The starting design is a 92-residue minibinder that sits against a thioredoxin-dependent peroxiredoxin from Spirochaetota, pairing its second strand with a target strand and laying its second helix alongside. Every structure and binding outcome here is a computational prediction, not a measurement.

Starting design: DEVIEAPVQPGPNEEVTLRVNLREVRGVPPNDPFRRRQLLRRLRRLMRIVRAALRYARRRGEGHSPEARQIRRFGRMLRRLYRMVRRRERRQ

Target: MLSLGSSAPSVPVTDDQDNTVTLQDYSGRNVVVYAYPKDDTPGCTAEACSFRDQSSAIAQAGAIVLGVSPDTPASHRKFKEKYNLNFTLLSDPEHRLLEALGAWGEKTSYGKTSIGVLRSTFIFNPQGILIKSWPKVSPQSHGEEIATFLQEA

Computed backbone of the complex, before any changes:
């Protein structure tokens, strides 16, 4: 997991409008980056909708939200359209950004080890410095948890 | 929507496809300085990657290949977009 005080990784990824971007391109605001395994699955949908439902509170706190998963930009556009998501989703199919964040690693379930996205959230300040992370996220109401943190910080 | 792609290699084992959605670049609101600065930063970074890819091609003796010509054309497009976005800033 990326250490507090670290700079946002400079890994290029593709946004949901097919532009190459990095996290540093969003400097100047607080940036909430959340990693999730896969578009249009029950837990990931609940998580995305919680951020959507808190979008006004998060914007009022001077922050933006970026979601990151290995899905394609086309998948992200369909996911956003289906659930009326109002924030950017980043496509990281080679998991390079996820690895740099420490959000890609081994999971063990039923005695089987697999590799995948570790559901997590990171907040970078306007200078692109990591000030808070959630190495483990419960997807229900996570958007509210983030909005509360931003208002109290 | 008009997406321009350029596969580039700025170094050994550093293959990446750069993508620019021209409609999104041209659609940035003229009175949004944060979005404009973000876009200018992005374009500068892409131009740096293009320059690195051309340097790497030259070191490999491929500076005049068809691939290098495509990368140079993409670089010229990036510079034009950068100037266009900067002109909007000045007109504000």
């Amino acid at each position: 997991m990326l250490s507090l005080g670290s700079s946002a990784p400079s890994v290029p990824v593709t946004d949901d409008q097919d532009n190459t971007v990095t996290l540093q391109d969003y400097s100047g605001r607080n940036v909430v980056v959340y990693a999730y395994p896969k578009d249009d699955t029950p837990g990931c949908t609940a998580e995305a909708c919680s951020f959507r439902d808190q979008s006004s509170a998060i914007a009022q706190a001077g922050a933006i939200v970026l979601g990151v998963s290995p899905d394609t930009p086309a998948s992200h556009r369909k996911f956003k359209e289906k659930y009326n998501l109002n924030f950017t989703l980043l496509s990281d199919p080679e998991h390079r950004l996820l690895e740099a964040l420490g959000a890609w690693g081994e999971k063990t379930s039923y005695g089987k080890t697999s590799i995948g996205v570790l559901r997590s959230t990171f907040i970078f300040n306007p200078q692109g410095i990591l000030i808070k992370s959630w190495p483990k996220v419960s997807p229900q109401s996570h958007g509210e948890e983030i909005a509360t943190f931003l208002q109290e910080a | 929507d008009e997406v321009i792609e350029a596969p580039v290699q700025p170094g050994p084992n550093e293959e990446v496809t750069l993508r620019v959605n021209l409609r999104e670049v041209r659609g940035v609101p003229p009175n949004d300085p944060f979005r404009r600065r973000q876009l200018l930063r992005r374009l500068r970074r892409l131009m740096r990657i293009v320059r690195a890819a051309l340097r790497y091609a030259r070191r490999r003796g491929e500076g005049h290949s068809p691939e290098a010509r495509q990368i140079r054309r993409f670089g010229r497009m990036l510079r034009r977009l950068y100037r266009m976005v900067r002109r909007r800033e000045r007109r504000q």

Binder R19 and N21 hydrogen-bond along the target strand, while binder F34, Q38, R41, R42, R45 and L46 cover the target from N19 to R29. Mutations are always in the binder and are made in the parent sequence, the best design so far.

Design 1 is R19S+F34E+R41N+R42N. R19 bonds to target T14 and T20, F34 rests on target Y26, G28 and R29, and R41 and R42 meet target D25. Is binding predicted to improve?

Result: No, it falls sharply, and no reliable pose emerges. Removing three arginines and adding a glutamate probably suits this acidic surface poorly.

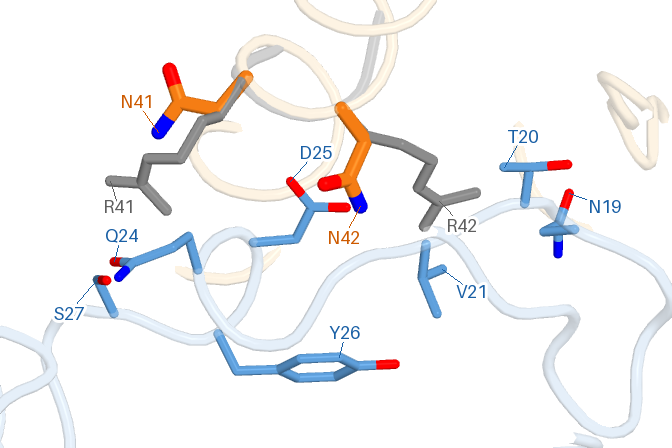
R42N and R41N on the parent's pose near target N19 and D25, with old side chains gray, new ones orange and target residues blue. Only one of the repeated predictions is pictured each time, with dashes for its possible hydrogen bonds; a bond that most other predictions lack is treated as absent in the text.

Design 2 is E24T, in the first helix, where E24 lies against target Q17. Does it gain or lose predicted affinity?

Result: It gains a great deal and becomes the parent sequence. T24 keeps the Q17 contact and adds a hydrogen bond to target N19. That bond, and perhaps shedding a negative charge near target D18, may explain the gain.

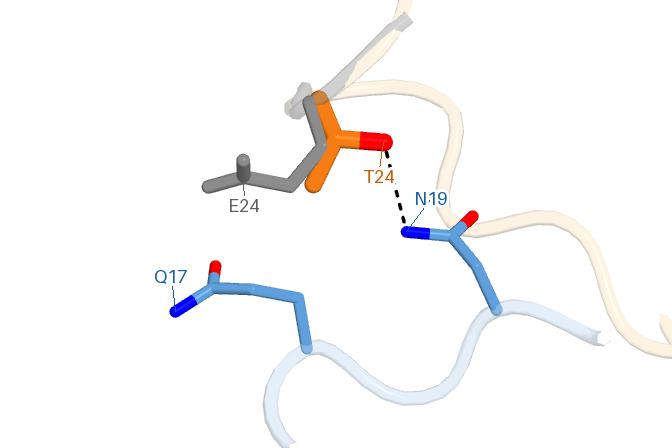
E24T beside target Q17 and N19.

Design 3 is R19E+N21A+F34Q+L46F. R19 bonds to target T14 and T20, and N21 to target Q17 and N19; F34 touches target R29, and L46 target T20. What happens to predicted affinity?

Result: It drops steeply, with no dependable pose. Alanine cannot make side-chain hydrogen bonds, and E19 may be repelled by target D18.

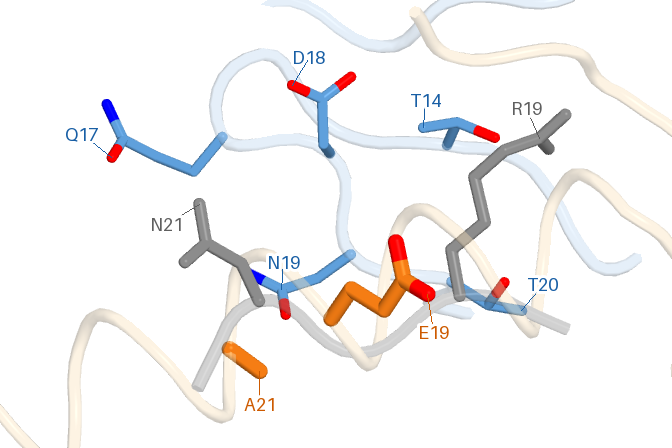
R19E and N21A on the parent's pose, near target Q17 to T20.

Design 4 is E15K+N21Y+R41L+I49T. E15 has a backbone hydrogen bond with target R96, N21 bonds to target Q17 and N19, R41 holds target D25, and I49 has no steady partner. How does modelled binding shift, if at all?

Result: Far downward, and the complex cannot be placed with confidence. Tyrosine may be too bulky at 21, and leucine cannot reproduce R41's hydrogen bond.

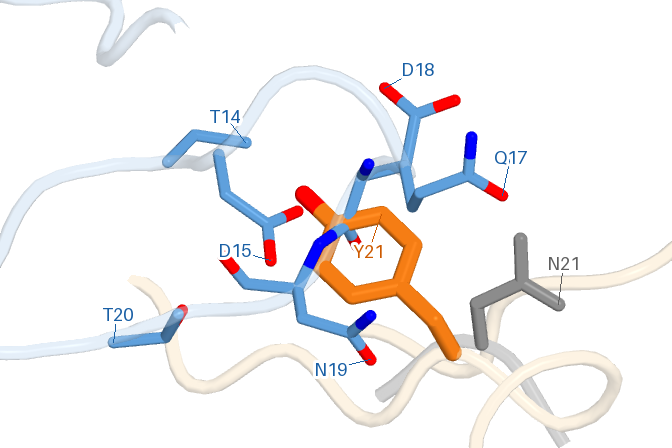
N21Y on the parent's pose, near target Q17 and N19.

Design 5 is R19K+Q38V+I49M+A52Q. R19 bonds to target T14 and T20, Q38 touches target Y26, and I49 and A52 make no lasting contact. Is predicted binding better or worse?

Result: Better, and all four mutations carry forward. K19 gives up T14 but keeps the backbone pairing with T20. V38 packs against target D25 and Y26, M49 grazes target P12, Q52 stays free, and F34 reaches target I64. Broader nonpolar packing is a plausible cause.

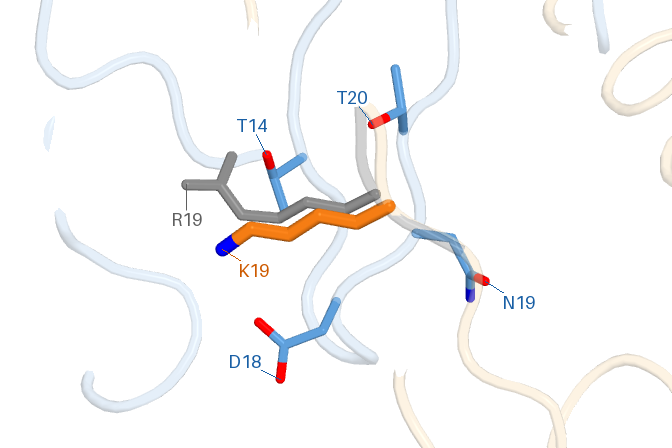
R19K near target T14 and T20.

Design 6 is P10L+V16I+M47R+I71T, spread over both strands and the last two helices. None of the old residues steadily touches the target. Is binding expected to strengthen?

Result: Yes, and this becomes the parent sequence. Only I16 finds a partner, target P12, while F34 picks up target G28. The larger isoleucine may fit the proline ring better, though the other mutations could contribute indirectly.

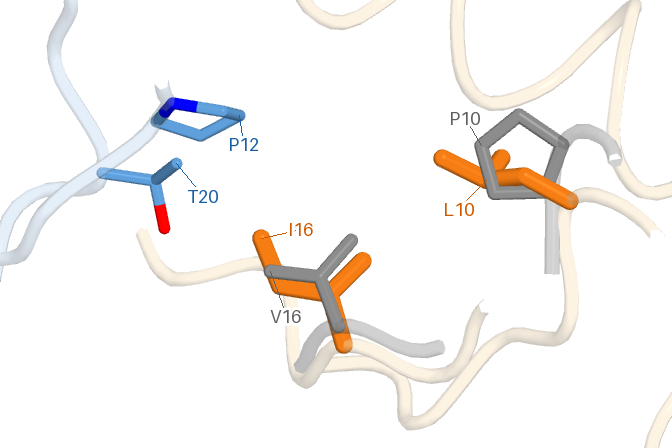
V16I and P10L, with target P12 and T20.

Design 7 is K19V+F34D+R42F+M49Q. K19 pairs with target T20, F34 covers target Y26, G28, R29 and I64, R42 lies on target N19 and D25, and M49 on target P12. Is affinity predicted to rise or fall?

Result: It falls heavily, leaving no credible pose. Two nonpolar contacts turn polar and two positive charges vanish, and either change could be responsible.

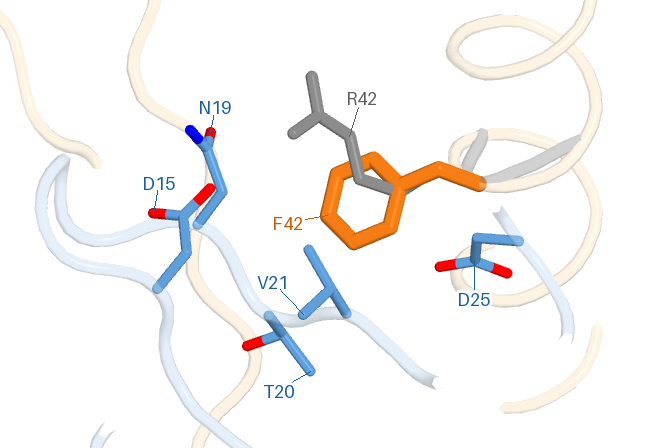
R42F on the parent's pose, near target N19 and D25.

Design 8 is L18F+F34L+R41K+R45Q. L18 brushes target T20, F34 fills the patch around target Y26, and R41 bonds to the backbone of target D25 and S27. R45 bonds to target T20 and T22 and forms a salt bridge with D25. What does this do to computed affinity?

Result: It reduces it greatly. F18 packs against T20, but L34 loses its hold, K41 keeps only S27, and Q45 just skims the surface. Even these mild substitutions seem to loosen the helix.

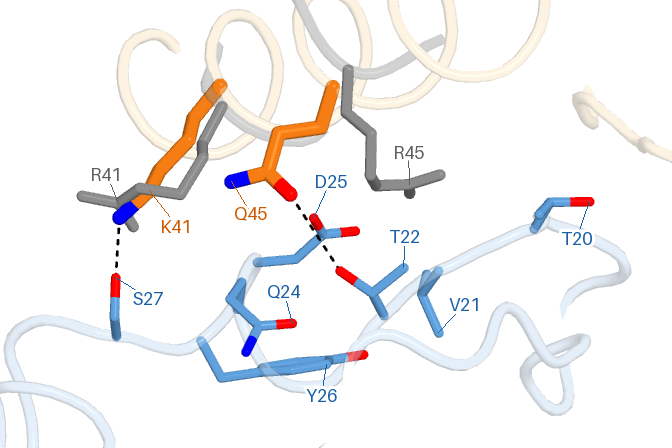
R41K and R45Q near target T22, D25 and S27.

Design 9 is K19E+F34L+R41A+L46A. K19 and L46 meet target T20, F34 the target's Y26 patch, and R41 target D25 and S27. Which way does predicted binding move?

Result: Sharply down, with no trustworthy pose. Smaller side chains probably strip packing from the helix, while the charge reversal at 19 sits near acidic target D18.

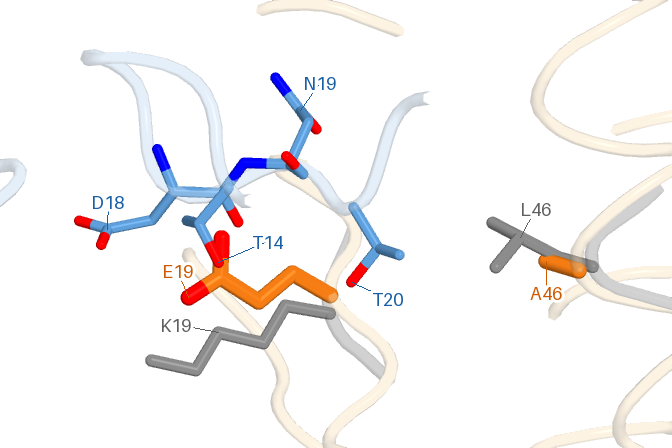
K19E and L46A on the parent's pose, near target D18 and T20.

Design 10 is F34M+R41I+R42M+L46F, all in the second helix. F34 covers the target's Y26 patch, both arginines touch target D25, and L46 rests on target T20. Does modelled binding come out better or worse?

Result: Worse. M34 retains only target R29, I41 touches D25 without hydrogen bonding, M42 keeps only target N19, and F46 stays on T20. Nonpolar bulk seems to preserve some packing without replacing the arginines' polar grip.

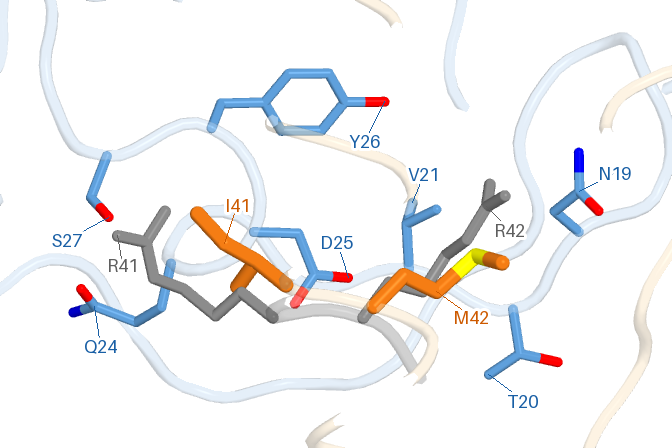
R42M and R41I near target N19, D25 and S27.

Design 11 is N21G+F34R+R45G+L46A. N21 bonds to target Q17 and N19, F34 packs beside target R29, R45 bridges to target D25, and L46 touches target T20. Do the mutations enhance predicted binding?

Result: No, they weaken it severely, and the pose is uncertain. Glycine removes two polar side chains and may destabilize the helix, while R34 could repel R29.

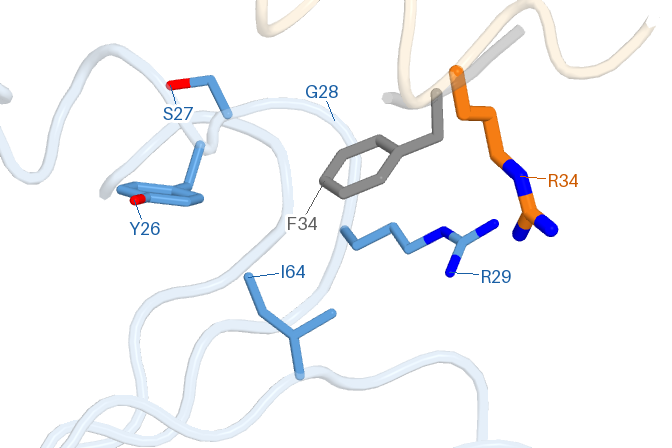
F34R on the parent's pose, near target Y26, R29 and I64.

Design 12 is V3I+E15R+K19R+V38P. V3 touches target D18, E15 now has no steady partner, K19 pairs with target T20, and V38 lies on target D25 and Y26. Is affinity expected to be gained or lost?

Result: Lost. I3 and R19 keep the same contacts, and R15 grazes target R96. P38 hardly reaches D25, and F34 slips off target G28 and I64, suggesting that proline distorts the helix.

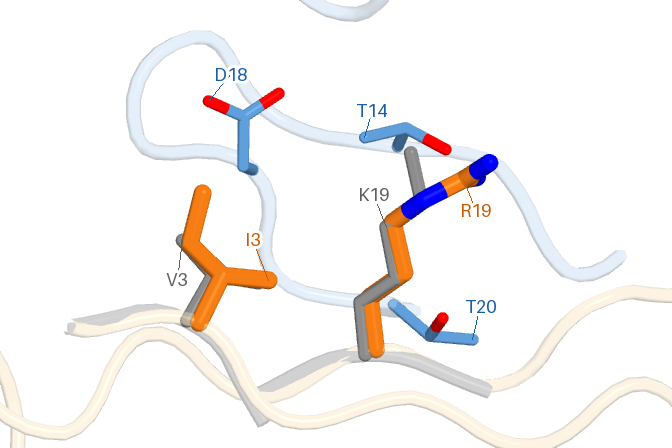
K19R and V3I near target D18 and T20.

Design 13 is V20A+R45A+L46Q+M49V. V20 brushes target D18 and N19, R45 grips target T20 to T22 and D25, L46 rests on target T20, and M49 on target P12. How does predicted affinity respond?

Result: It falls a long way. A20 changes little and Q46 adds a bond to T20's backbone, but A45 merely skims D25 and V49 leaves P12. Losing R45's network is the likeliest cost.

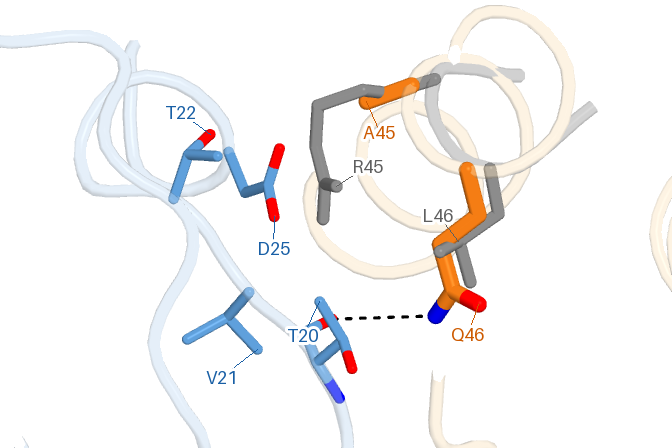
R45A and L46Q near target T20, T22 and D25.

Design 14 is R88Q, in the third helix, where R88 has no stable target contact. Does computed binding shift?

Result: Not appreciably, so the parent sequence stays. Q88 also finds no partner, as expected for a position away from the interface.

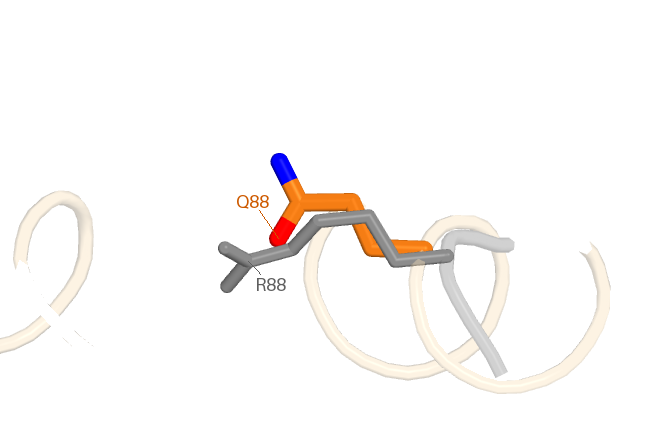
R88Q, with no target residue close enough to draw.

Design 15 is V3I+L18M+F34E+R45K. V3 touches target D18, L18 brushes target T20, F34 covers the target's Y26 patch, and R45 holds target T20 to T22 and D25. Is the predicted binding better or worse?

Result: Much worse. I3 and M18 keep their contacts, and K45 preserves the T22 bond and D25 salt bridge but loses target T20 and V21. E34 detaches, probably because a carboxylate cannot substitute for aromatic packing.

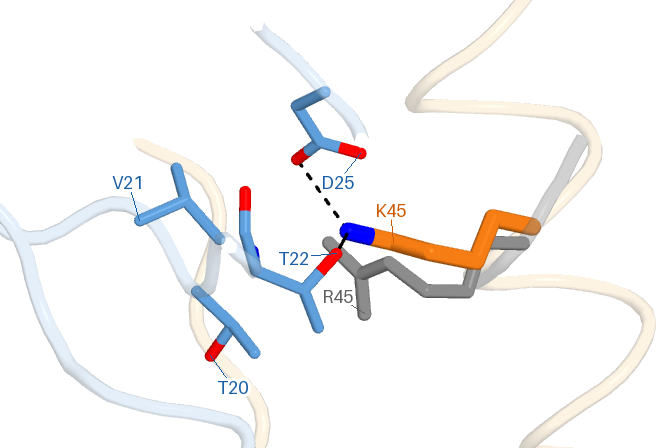
R45K near target T22 and D25.

Design 16 is V20D+V38R+R41Q+L46N. V20 brushes target D18 and N19, V38 lies on target D25 and Y26, R41 bonds to target D25 and S27, and L46 touches target T20. Is stronger binding predicted?

Result: No, it is far weaker, and the binder shifts position. R38 keeps only Y26, Q41 makes glancing contact, and N46 trades packing for a bond to T20's backbone. D20 may also be unwelcome beside acidic D18.

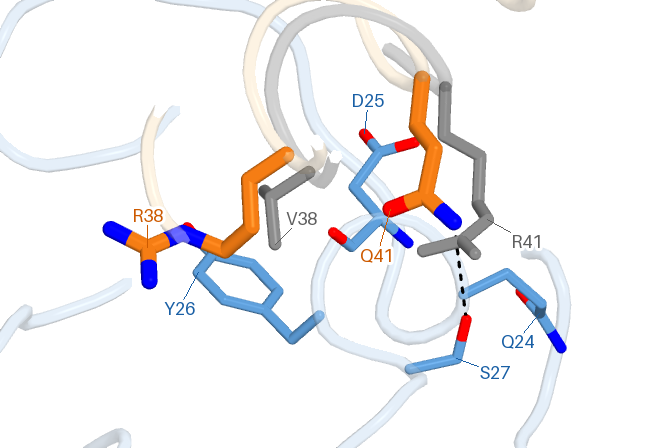
R41Q and V38R near target D25, Y26 and S27.

Design 17 is K19I+N21S+F34H+R41M. K19 pairs with target T20, N21 bonds to target Q17 and N19, F34 covers the target's Y26 patch, and R41 bonds to target D25 and S27. Does modelled affinity go up or down?

Result: Far down, with no convincing pose. Serine may be too short, histidine too polar, and methionine unable to supply arginine's hydrogen bonds.

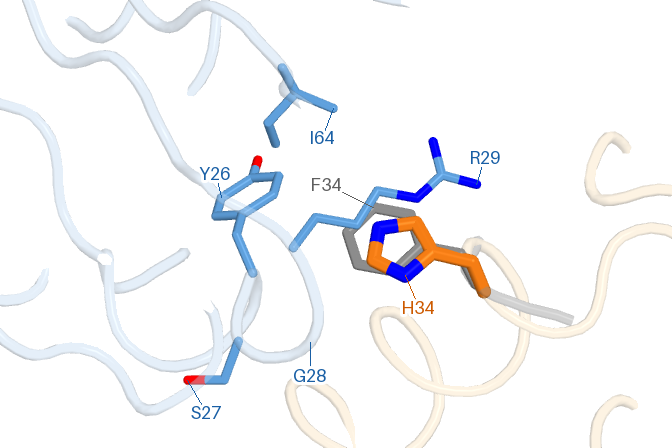
F34H on the parent's pose, near target Y26, R29 and I64.

The best overall is design 6, which carries P10L+V16I+R19K+E24T+Q38V+M47R+I49M+A52Q+I71T. It has a confidently modelled interface and is predicted to bind far better than the starting design.

Final design: DEVIEAPVQLGPNEEITLKVNLRTVRGVPPNDPFRRRVLLRRLRRLRRMVRQALRYARRRGEGHSPEARQTRRFGRMLRRLYRMVRRRERRQ

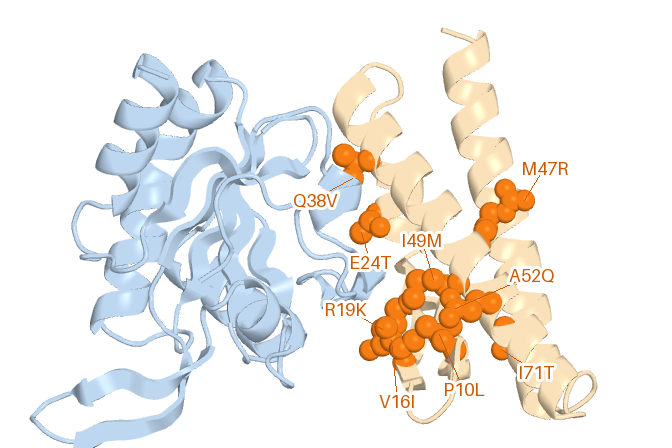
The final complex, with the target pale blue, the binder pale orange and the mutated side chains as orange spheres.

On the binder's second strand, the predictions favor backbone pairing with target T20, lysine or arginine at 19, and asparagine at 21 for target Q17 and N19. Threonine at 24 serves the same two target residues and is the only gain traced to a single mutation.

On the second helix, they favor phenylalanine at 34 for target Y26, G28, R29 and I64, compact valine at 38, and arginines at 41, 42 and 45 around target D25. Leucine at 46 covers target T20, while methionine at 49 joins isoleucine at 16 on target P12.

They disfavor acidic residues near target D18, proline or glycine within the second helix, and replacing binder N21, F34, R41, R42, R45 or L46. Those six were only ever changed alongside other mutations, so their individual importance remains an inference.